# Reading a binding site on a DUF3168 domain protein: worked problems

The target is a DUF3168 domain-containing protein from Nocardiopsis, and the site poses a mixed chemical problem. Its strands present nonpolar and aromatic surface (Leu100, Val101, Ala102, Phe104, Val127, Trp128), while charged residues lie close by: Arg90, Arg91 and Arg126 are positive, Asp51 and Glu99 negative. A binder has to cover the greasy part and answer the charges. Every structure and binding outcome below is computed; none has been measured in a laboratory.

Target sequence: MASAAWPLQQAIYQRLAGDTELTAITGVHDEVPEAATYPHVLIGEVVEEPDDSHDNQGLTVAFVLHIWSKYRGYGEIGRILAHLDRLLDRRPLTVDGFELVAIFREHHRMLRDPDPTIRHCPVRYRVWLNKER

The binder is a small helical protein of 82 residues. Helix 1 and helix 4 supply most of its contacts, with help from helix 2 and the loop before helix 4.

Starting binder sequence: DEEEYELNDEAFERFARFLNPEERRIAEEAYERMRRAGTLEERVEIFKEFLRRIFPDPEQQAFYFRQMMKFFMRPYDEEEEQ

Here is the predicted structure of the unmutated complex.
């Protein structure tokens, strides 16, 4: 088992879906729902990044959380984003089979959708994981 | 030299890639001070000072202290330390 993608995705989902403050204001999904309600956070791809380290136990992984909102303007996205960072940025996270070394928010983008009622904000995080001993 | 901890340049560089430019500058200065320090106790204090500068939350400071001690200043084939 070399990949951390699945256990990391599970840990992220559990952290977000288990938080009552976040879930009071948005849906949280780890897969595209058949009928989306707004607002929601979708856990996107988990991608292993190129790594020039020779450490035989380390992985650098990135993931994106997609905030979708139909609120006029970006106020709702801003509130959801603050909760995502509160829960994840630089915080300990239990990832089955791995030891978390670091997790940092990298950036986000405020995007326009062709449908003017829809706002989209991809939020990117980077994670350093080592195998558990 | 069996009692000494050695700094891990690779681990430091990897961690520094997570930091923004200002935080990275602070980290590089702290690392150079740690490299010149004469004792483990002195290195630990420099590292704690660094953490206080970039992590305002004490729980984050404690978490990263534990993680970075494991990877930055690992004893040779030894157990955990405080």
């Amino acid at each position: 088992m070399a990949s951390a993608a699945w256990p990391l995705q599970q840990a992220i989902y559990q952290r977000l879906a288990g938080d009552t403050e976040l879930t009071a204001i948005t849906g949280v999904h780890d897969e595209v729902p058949e009928a989306a309600t707004y607002p929601h956070v979708l856990i996107g791809e988990v991608v292993e990044e190129p790594d020039d380290s020779h450490d035989n136990q380390g992985l650098t992984v990135a993931f994106v959380l997609h905030i979708w909102s139909k609120y006029r303007g970006y106020g709702e996205i801003g509130r959801i984003l603050a909760h995502l960072d509160r829960l994840l940025d630089r915080r300990p996270l239990t990832v089955d089979g791995f030891e978390l070394v670091a997790i940092f928010r990298e950036h986000h983008r405020m995007l326009r959708d062709p449908d003017p009622t829809i706002r989209h904000c991809p939020v990117r995080y980077r994670v350093w994981l080592n195998k558990e001993r | 030299d069996e009692e000494e901890y050695e700094l891990n340049d690779e681990a430091f560089e990897r961690f520094a890639r997570f930091l923004n430019p200002e935080e990275r500058r602070i980290a590089e200065e702290a690392y150079e001070r740690m490299r010149r320090a004469g004792t483990l106790e002195e290195r630990v204090e420099i590292f704690k000072e660094f953490l206080r500068r970039i992590f305002p939350d004490p729980e984050q400071q404690a978490f990263y202290f534990r993680q970075m001690m494991k990877f930055f200043m690992r004893p040779y084939d030894e157990e955990e330390e405080q």

Each round tests one or more changes on the working design, which is replaced only when a round is predicted to improve it.

1. Q: How do Glu10→Arg and Arg14→Lys, both on helix 1, look for binding?
A: Unremarkable, with predicted binding about unchanged; the working design stays as it is. Glu10 hydrogen-bonds to the target's Ser53 and to the backbone of His54, whereas Arg10 only grazes Ser53. Arg14 forms a salt bridge with Asp51, hydrogen-bonds around Leu59 and Thr60, and lies against Trp128. Lys14 keeps the salt bridge and the Trp128 contact, probably because it is also long and positively charged.

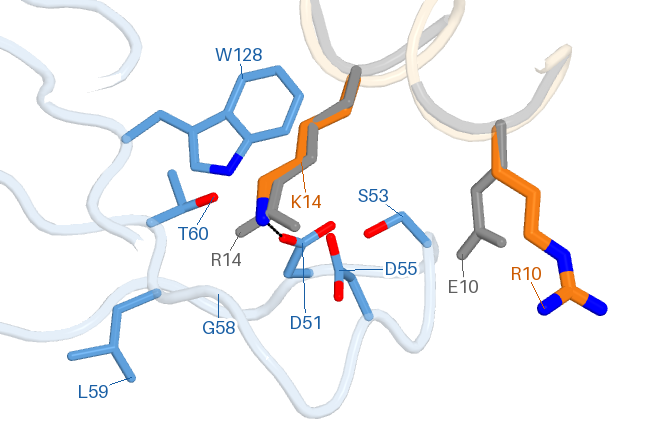
Binder changes Glu10→Arg and Arg14→Lys, old side chains in gray and new in orange, near the target's Asp51, Ser53, Thr60 and Trp128 in blue. Throughout, dashed lines are the polar contacts of just the one model drawn; the discussion ignores those that don't recur across predictions.

2. Q: Could Phe55→Leu, in the loop before helix 4, and Phe63→Gln, on helix 4, weaken the interaction with the target?
A: Yes, the model expects them to weaken it greatly, and neither is kept. Phe55 covers the target's Arg90 and Phe104; Phe63 sits against Pro92 and Leu100. With both changed, the prediction settles on no reliable placement, so the new contacts can't be read. Both changes remove an aromatic ring, which may matter, but the pair can't be separated here.

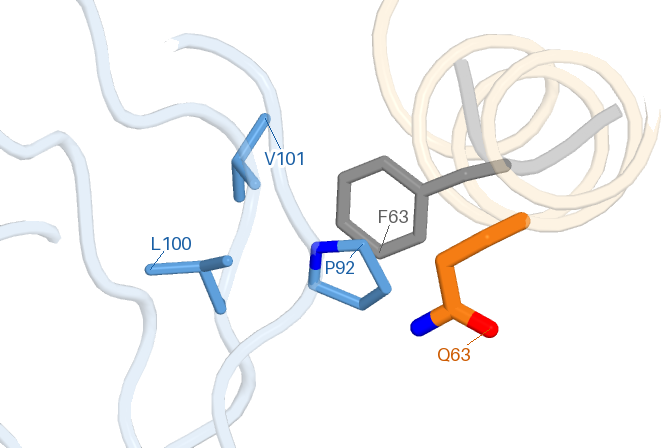
Binder change Phe63→Gln, with the target's Pro92, Leu100 and Val101.

3. Q: Is this binder improved by Tyr64→Phe and Lys70→Arg, both on helix 4?
A: It appears not; predicted binding is about the same, and the working design stands. Tyr64 touches the target's Arg90, Ala102 and Phe104 and hydrogen-bonds to the backbone of Ile103. Phe64 keeps the three packing contacts but, lacking the hydroxyl, loses the hydrogen bond. Arg70 preserves Lys70's salt bridge with Glu99, as expected when one positive charge replaces another.

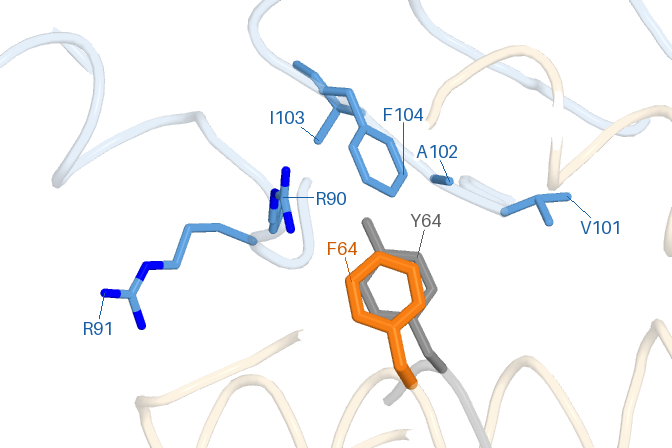
Binder change Tyr64→Phe, with the target's Arg90, Ala102, Ile103 and Phe104.

4. Q: How do Arg14→Ile and Phe18→Tyr, both on helix 1, look for binding?
A: Poor; predicted binding deteriorates sharply, and both are dropped. Ile14 still touches the target's Asp51 and Trp128 but has no salt bridge or hydrogen bonds. Phe18 spans Phe104, Arg126, Val127 and Trp128; Tyr18 reaches Thr60 with a hydrogen bond yet loses Val127 and Trp128. Losing the positive charge beside Asp51 is a plausible part of the cost, though the changes are not tested apart.

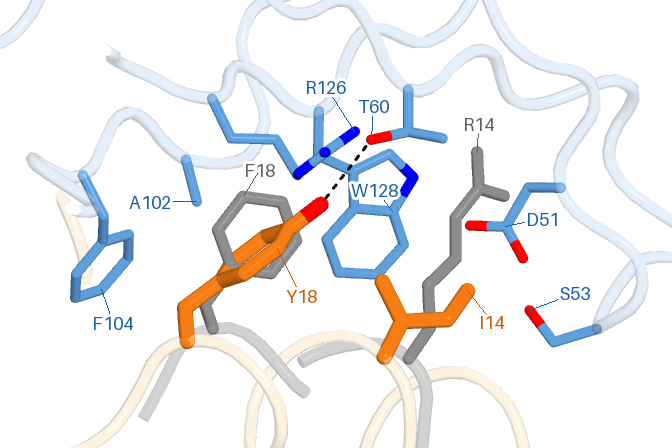
Binder changes Arg14→Ile and Phe18→Tyr, with the target's Asp51, Thr60, Phe104, Arg126 and Trp128.

5. Q: Could Arg17→Lys and Phe18→Val, neighbors on helix 1, weaken the interaction with the target?
A: Yes, they are predicted to weaken it by a wide margin, so the working design is unchanged. Arg17 makes a hydrogen bond to the target's Arg126 through its own backbone; Lys17 has no steady contact. Val18 keeps Phe104 and Arg126 but gives up Val127 and Trp128. The smaller Val side chain probably covers less of the nonpolar surface, although Lys17 may share the blame.

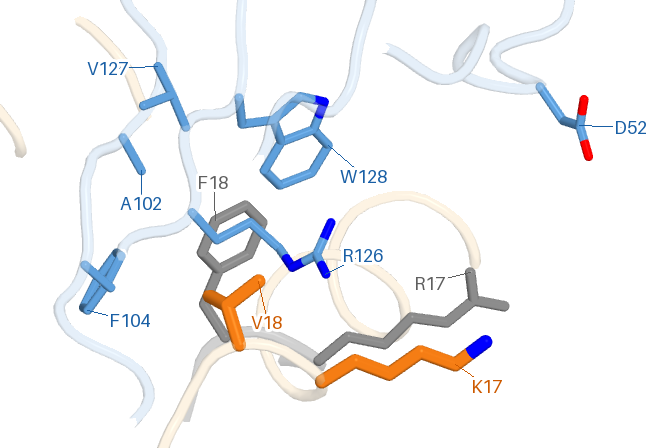
Binder changes Arg17→Lys and Phe18→Val, with the target's Phe104, Arg126, Val127 and Trp128.

6. Q: Is this binder improved by Gln60→Ile and Phe63→His, both on helix 4?
A: It appears so; predicted binding improves, and both changes enter the working design. Ile60 keeps Gln60's contacts with the target's Arg90 and Arg91. His63 still lies against Pro92 and Leu100, as Phe63 did, and adds hydrogen bonds to the backbone of Leu100 and Val101. A ring that can also hydrogen-bond may suit this spot, but the gain belongs to the pair.

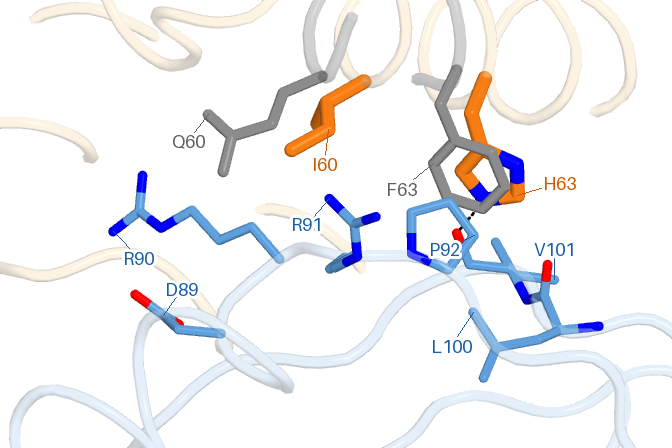
Binder changes Gln60→Ile and Phe63→His, with the target's Arg90, Arg91, Pro92, Leu100 and Val101.

7. Q: How do Glu23→Ser, on helix 2, and Tyr64→Phe, on helix 4, look for binding?
A: Poor; predicted binding falls far, and the working design keeps Glu23 and Tyr64. Glu23 forms a salt bridge with the target's Arg90. Tyr64 packs around Arg90, Ala102 and Phe104 and hydrogen-bonds to the backbone of Arg90 and Ile103. The altered binder has no dependable modelled placement. Ser23 lacks the negative charge that answers Arg90, a likely contributor, but the result doesn't isolate it.

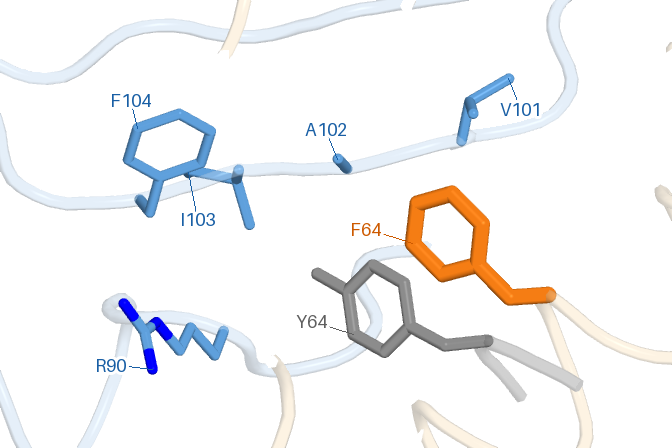
Binder change Tyr64→Phe, with the target's Arg90, Ala102, Ile103 and Phe104.

8. Q: Could Arg14→Met, on helix 1, and Glu23→Gln, on helix 2, weaken the interaction with the target?
A: Yes, the prediction is of much weaker binding, and neither is adopted. In the working design Arg14 hydrogen-bonds to the target's Thr60 and the backbone of Gly58 and rests on Trp128, while Glu23 pairs with Arg90. No trustworthy pose emerges after the changes. Both replacements are uncharged, so lost charge is a reasonable suspicion, with no way to divide it between them.

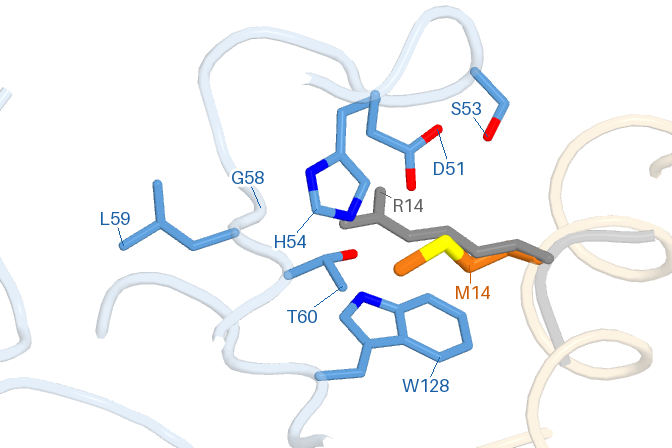
Binder change Arg14→Met, with the target's Asp51, Gly58, Thr60 and Trp128.

9. Q: Is this binder improved by Arg17→Lys on helix 1, Glu23→Phe on helix 2 and Ile54→Phe on helix 3?
A: It appears not; predicted binding worsens greatly, and all three are set aside. Arg17 has only a marginal contact with the target's Arg126. Glu23 holds its salt bridge with Arg90, and Ile54 hydrogen-bonds to Arg90 through its own backbone. The new complex can't be placed with confidence. Phe23 cannot replace the lost negative charge, but three simultaneous changes leave the cause open.

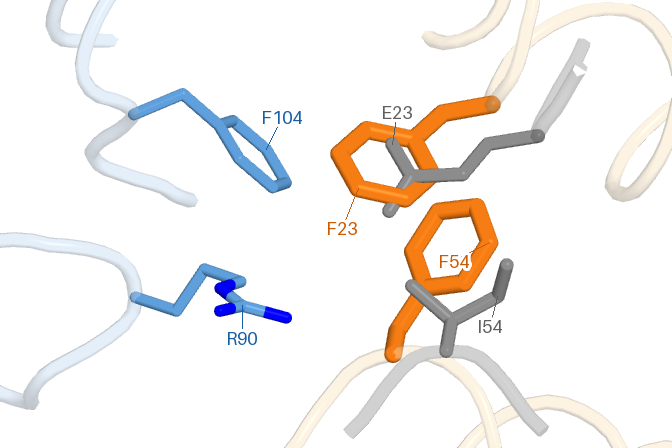
Binder changes Glu23→Phe and Ile54→Phe, with the target's Arg90 and Phe104.

10. Q: How do Ala11→Leu and Phe18→Gly, on helix 1, and Glu23→Lys, on helix 2, look for binding?
A: Poor; predicted binding deteriorates, and the working design stays. The binder shifts on the target. Leu11, like Ala11, makes only marginal contacts. Gly18 grazes Arg90, Phe104 and Arg105 where Phe18 covered a broad patch, and Lys23 has no steady contact in place of the Arg90 salt bridge. Gly has no side chain to fill that patch, and Lys23 puts positive charge near positive Arg90; either could contribute.

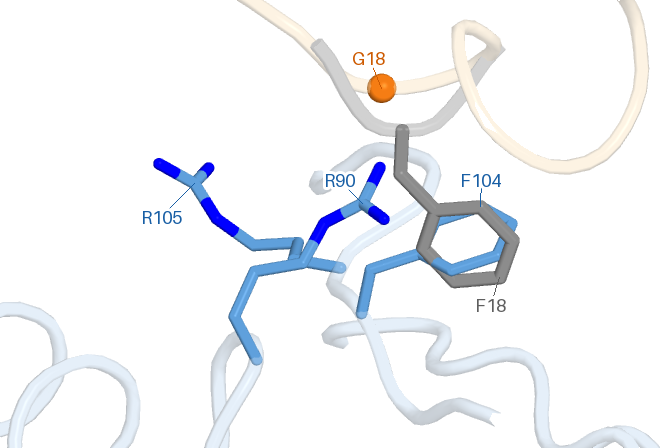
Binder change Phe18→Gly, with the old binder laid onto the new pose, near the target's Arg90, Phe104 and Arg105.

11. Q: Could Glu10→Ala on helix 1, Phe71→Gln on helix 4 and Glu80→Asp in the tail weaken the interaction with the target?
A: Unlikely; predicted binding should stay about the same, and the working design is retained. Glu10 now only brushes the target's Ser53, His54 and Asp55, and Ala10 has no steady contact. Gln71 keeps Phe71's contact with Trp128 but not the one with Val101. Residue 80 touches nothing steadily either way. Little contact is at stake at 10 and 80, which fits the small effect.

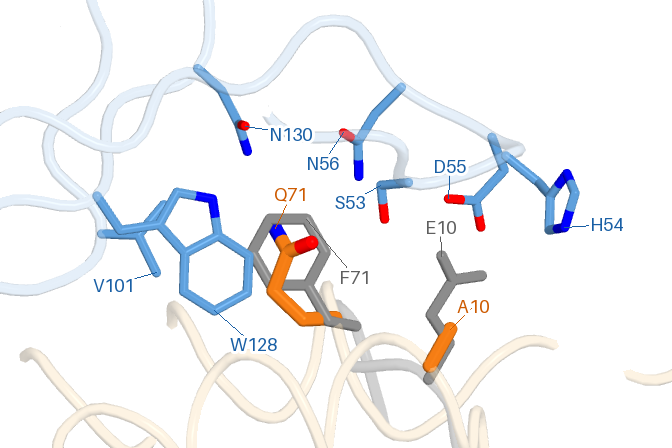
Binder changes Glu10→Ala and Phe71→Gln, with the target's Ser53, His54, Val101 and Trp128.

12. Q: Is this binder improved by Arg14→Gln on helix 1 with His63→Met and Tyr64→Met on helix 4?
A: It appears not; predicted binding worsens severely, and none is kept. The changes remove Arg14's positive charge, His63's ring beside the target's Pro92 and Leu100, and Tyr64's ring beside Arg90, Ala102 and Phe104. The model offers no firm pose, so replacement contacts are unknown. Met is nonpolar but has no ring, which may be a handicap at 63 and 64; the share due to each change is unresolved.

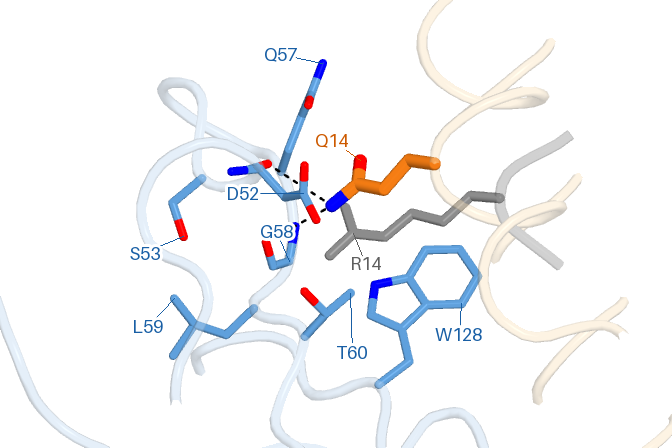
Binder change Arg14→Gln, with the target's Gly58, Leu59, Thr60 and Trp128.

13. Q: How do Glu23→Ile, on helix 2, and Phe55→Val, in the loop before helix 4, look for binding?
A: Poor; binding is predicted to deteriorate, so neither joins the working design. Ile23 still touches the target's Arg90 but can't form Glu23's salt bridge. Val55 retains Arg90 and loses Phe104, plausibly because it is smaller than Phe55. Ile60 gains contact with Pro92, which evidently doesn't make up the difference. The two losses arrive together.

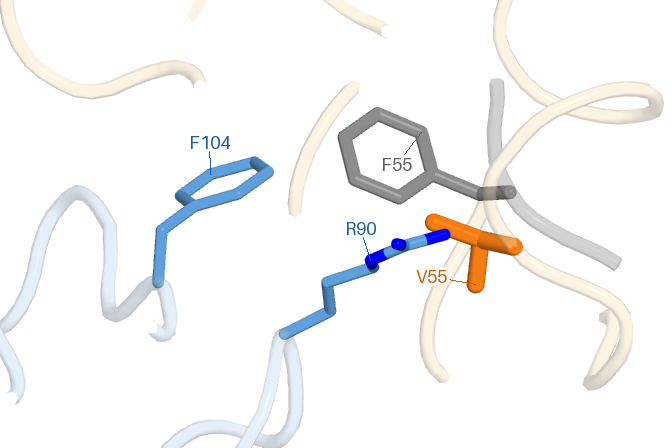
Binder change Phe55→Val, with the target's Arg90 and Phe104.

14. Q: Could Arg14→Lys, on helix 1, and Arg43→Phe, on helix 3, weaken the interaction with the target?
A: Unlikely; together they are predicted to strengthen it, and both are carried forward. Lys14 forms a salt bridge with the target's Asp51 while keeping the hydrogen bond to Thr60 and the contact with Trp128; Arg14's hydrogen bond to the Gly58 backbone goes. Opposite charges meeting at Asp51 may help. Residue 43 has no steady target contact before or after, so the contacts don't show what Phe43 adds.

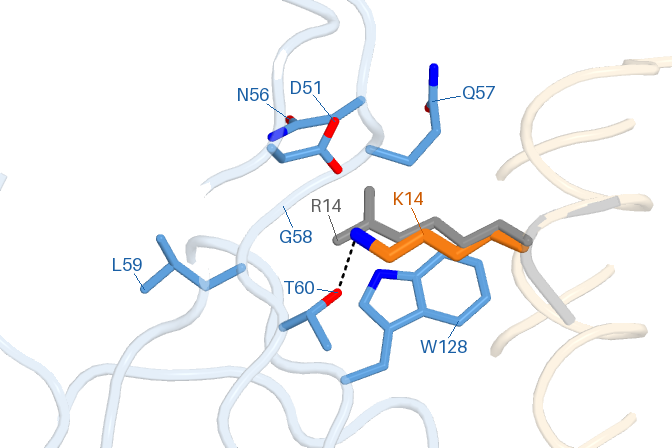
Binder change Arg14→Lys, with the target's Asp51, Gly58, Thr60 and Trp128.

15. Q: Is this binder improved by Lys14→His, on helix 1, and Phe71→Asp, on helix 4?
A: It appears not; predicted binding worsens by a large margin, and the working design keeps Lys14 and Phe71. His14 has a hydrogen bond to the target's Asp51 instead of a salt bridge, and loses Thr60. Phe71 packs against Gln57 and Trp128, while Asp71 makes only slight contacts. A small charged group is probably a poor cover for aromatic Trp128, but His14 may also be costly.

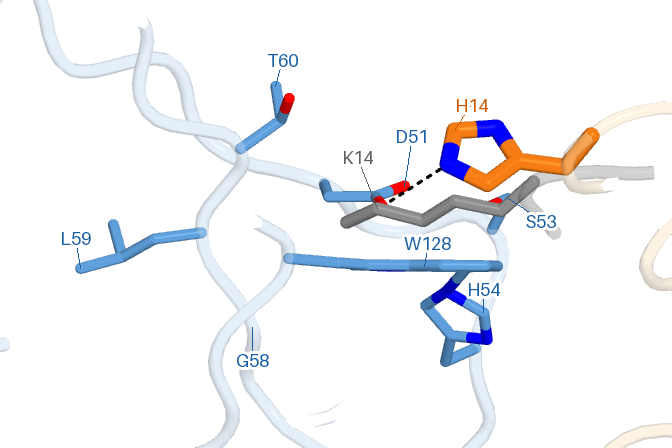
Binder change Lys14→His, with the target's Asp51, Thr60 and Trp128.

16. Q: How do Phe18→Asp, on helix 1, and Phe71→His, on helix 4, look for binding?
A: Poor; predicted binding declines, and both are rejected. Asp18 gains a salt bridge with the target's Arg126 but loses Ala102, Val127 and Trp128. His71 touches Val101 and Trp128 and hydrogen-bonds to Asn130. The salt bridge probably doesn't repay the nonpolar cover lost at 18, though His71's part is untested.

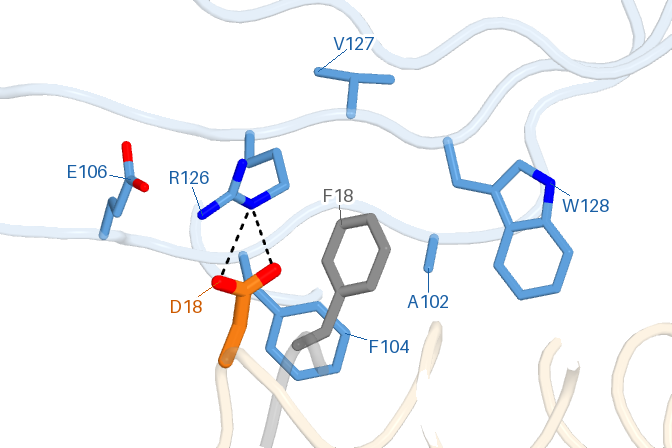
Binder change Phe18→Asp, with the target's Ala102, Phe104, Arg126, Val127 and Trp128.

17. Q: Could Glu2→Asn near the start of the chain, Arg17→Ser on helix 1 and Glu29→Arg on helix 2 weaken the interaction with the target?
A: Unlikely; the trio is predicted to strengthen it, and all three join the working design. Arg17 has no steady contact beforehand. Ser17 hydrogen-bonds to the target's Arg126 through both side chain and backbone, perhaps helped by swapping a positive side chain for a small neutral one. Residues 2 and 29 touch nothing steadily, so their contributions can't be read, and Gln67 loses its hydrogen bond to Glu99.

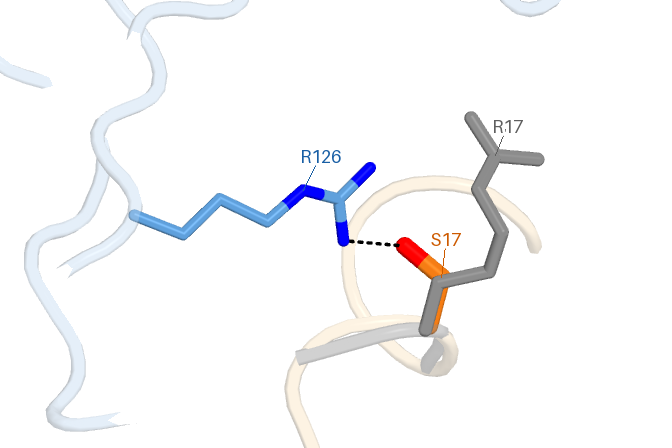
Binder change Arg17→Ser, with the target's Arg126.

The working design after round 17 is the best overall, and its predicted binding is far better than the starting design's. It carries Glu2→Asn, Arg14→Lys, Arg17→Ser, Glu29→Arg, Arg43→Phe, Gln60→Ile and Phe63→His.

Final binder sequence: DNEEYELNDEAFEKFASFLNPEERRIAERAYERMRRAGTLEEFVEIFKEFLRRIFPDPEIQAHYFRQMMKFFMRPYDEEEEQ

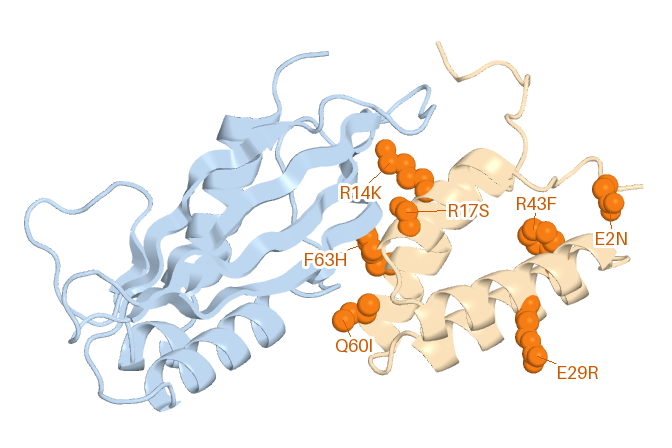
The whole final complex, target in pale blue and binder in pale orange, with side chains that differ from the start as orange spheres.

What does this target want from a binder? The predictions favor Phe at 18, spread over Ala102, Phe104, Val127 and Trp128: Tyr, Val, Gly and Asp all appear in losing rounds. They favor Glu at 23, facing Arg90; every replacement tried there loses, always alongside other changes. At 14 they favor a long, positively charged side chain near Asp51 and Trp128. Lys is neutral in one round and part of a gain in another, while Ile, Met, Gln and His all fall in rounds that lose heavily.

On helix 4, His63 combines a ring with hydrogen bonds to the target's backbone and belongs to an improving pair. Tyr64 is best kept: Phe there is neutral in one pairing and part of a large loss in another. Phe55 also seems worth keeping, since Leu and Val both come with losses. At 17, Ser belongs to a gain and Lys to two large losses. Position 71 tolerates Gln in one combination, but Asp and His accompany losses. Position 10 looks permissive, and Arg can stand in for Lys at 70 in the one combination tried.

The predictions therefore advise against giving up the negative charge facing Arg90, the positive charge near Asp51, or the broad aromatic cover at 18. Because every round combines changes, these are well-supported suspicions rather than isolated effects.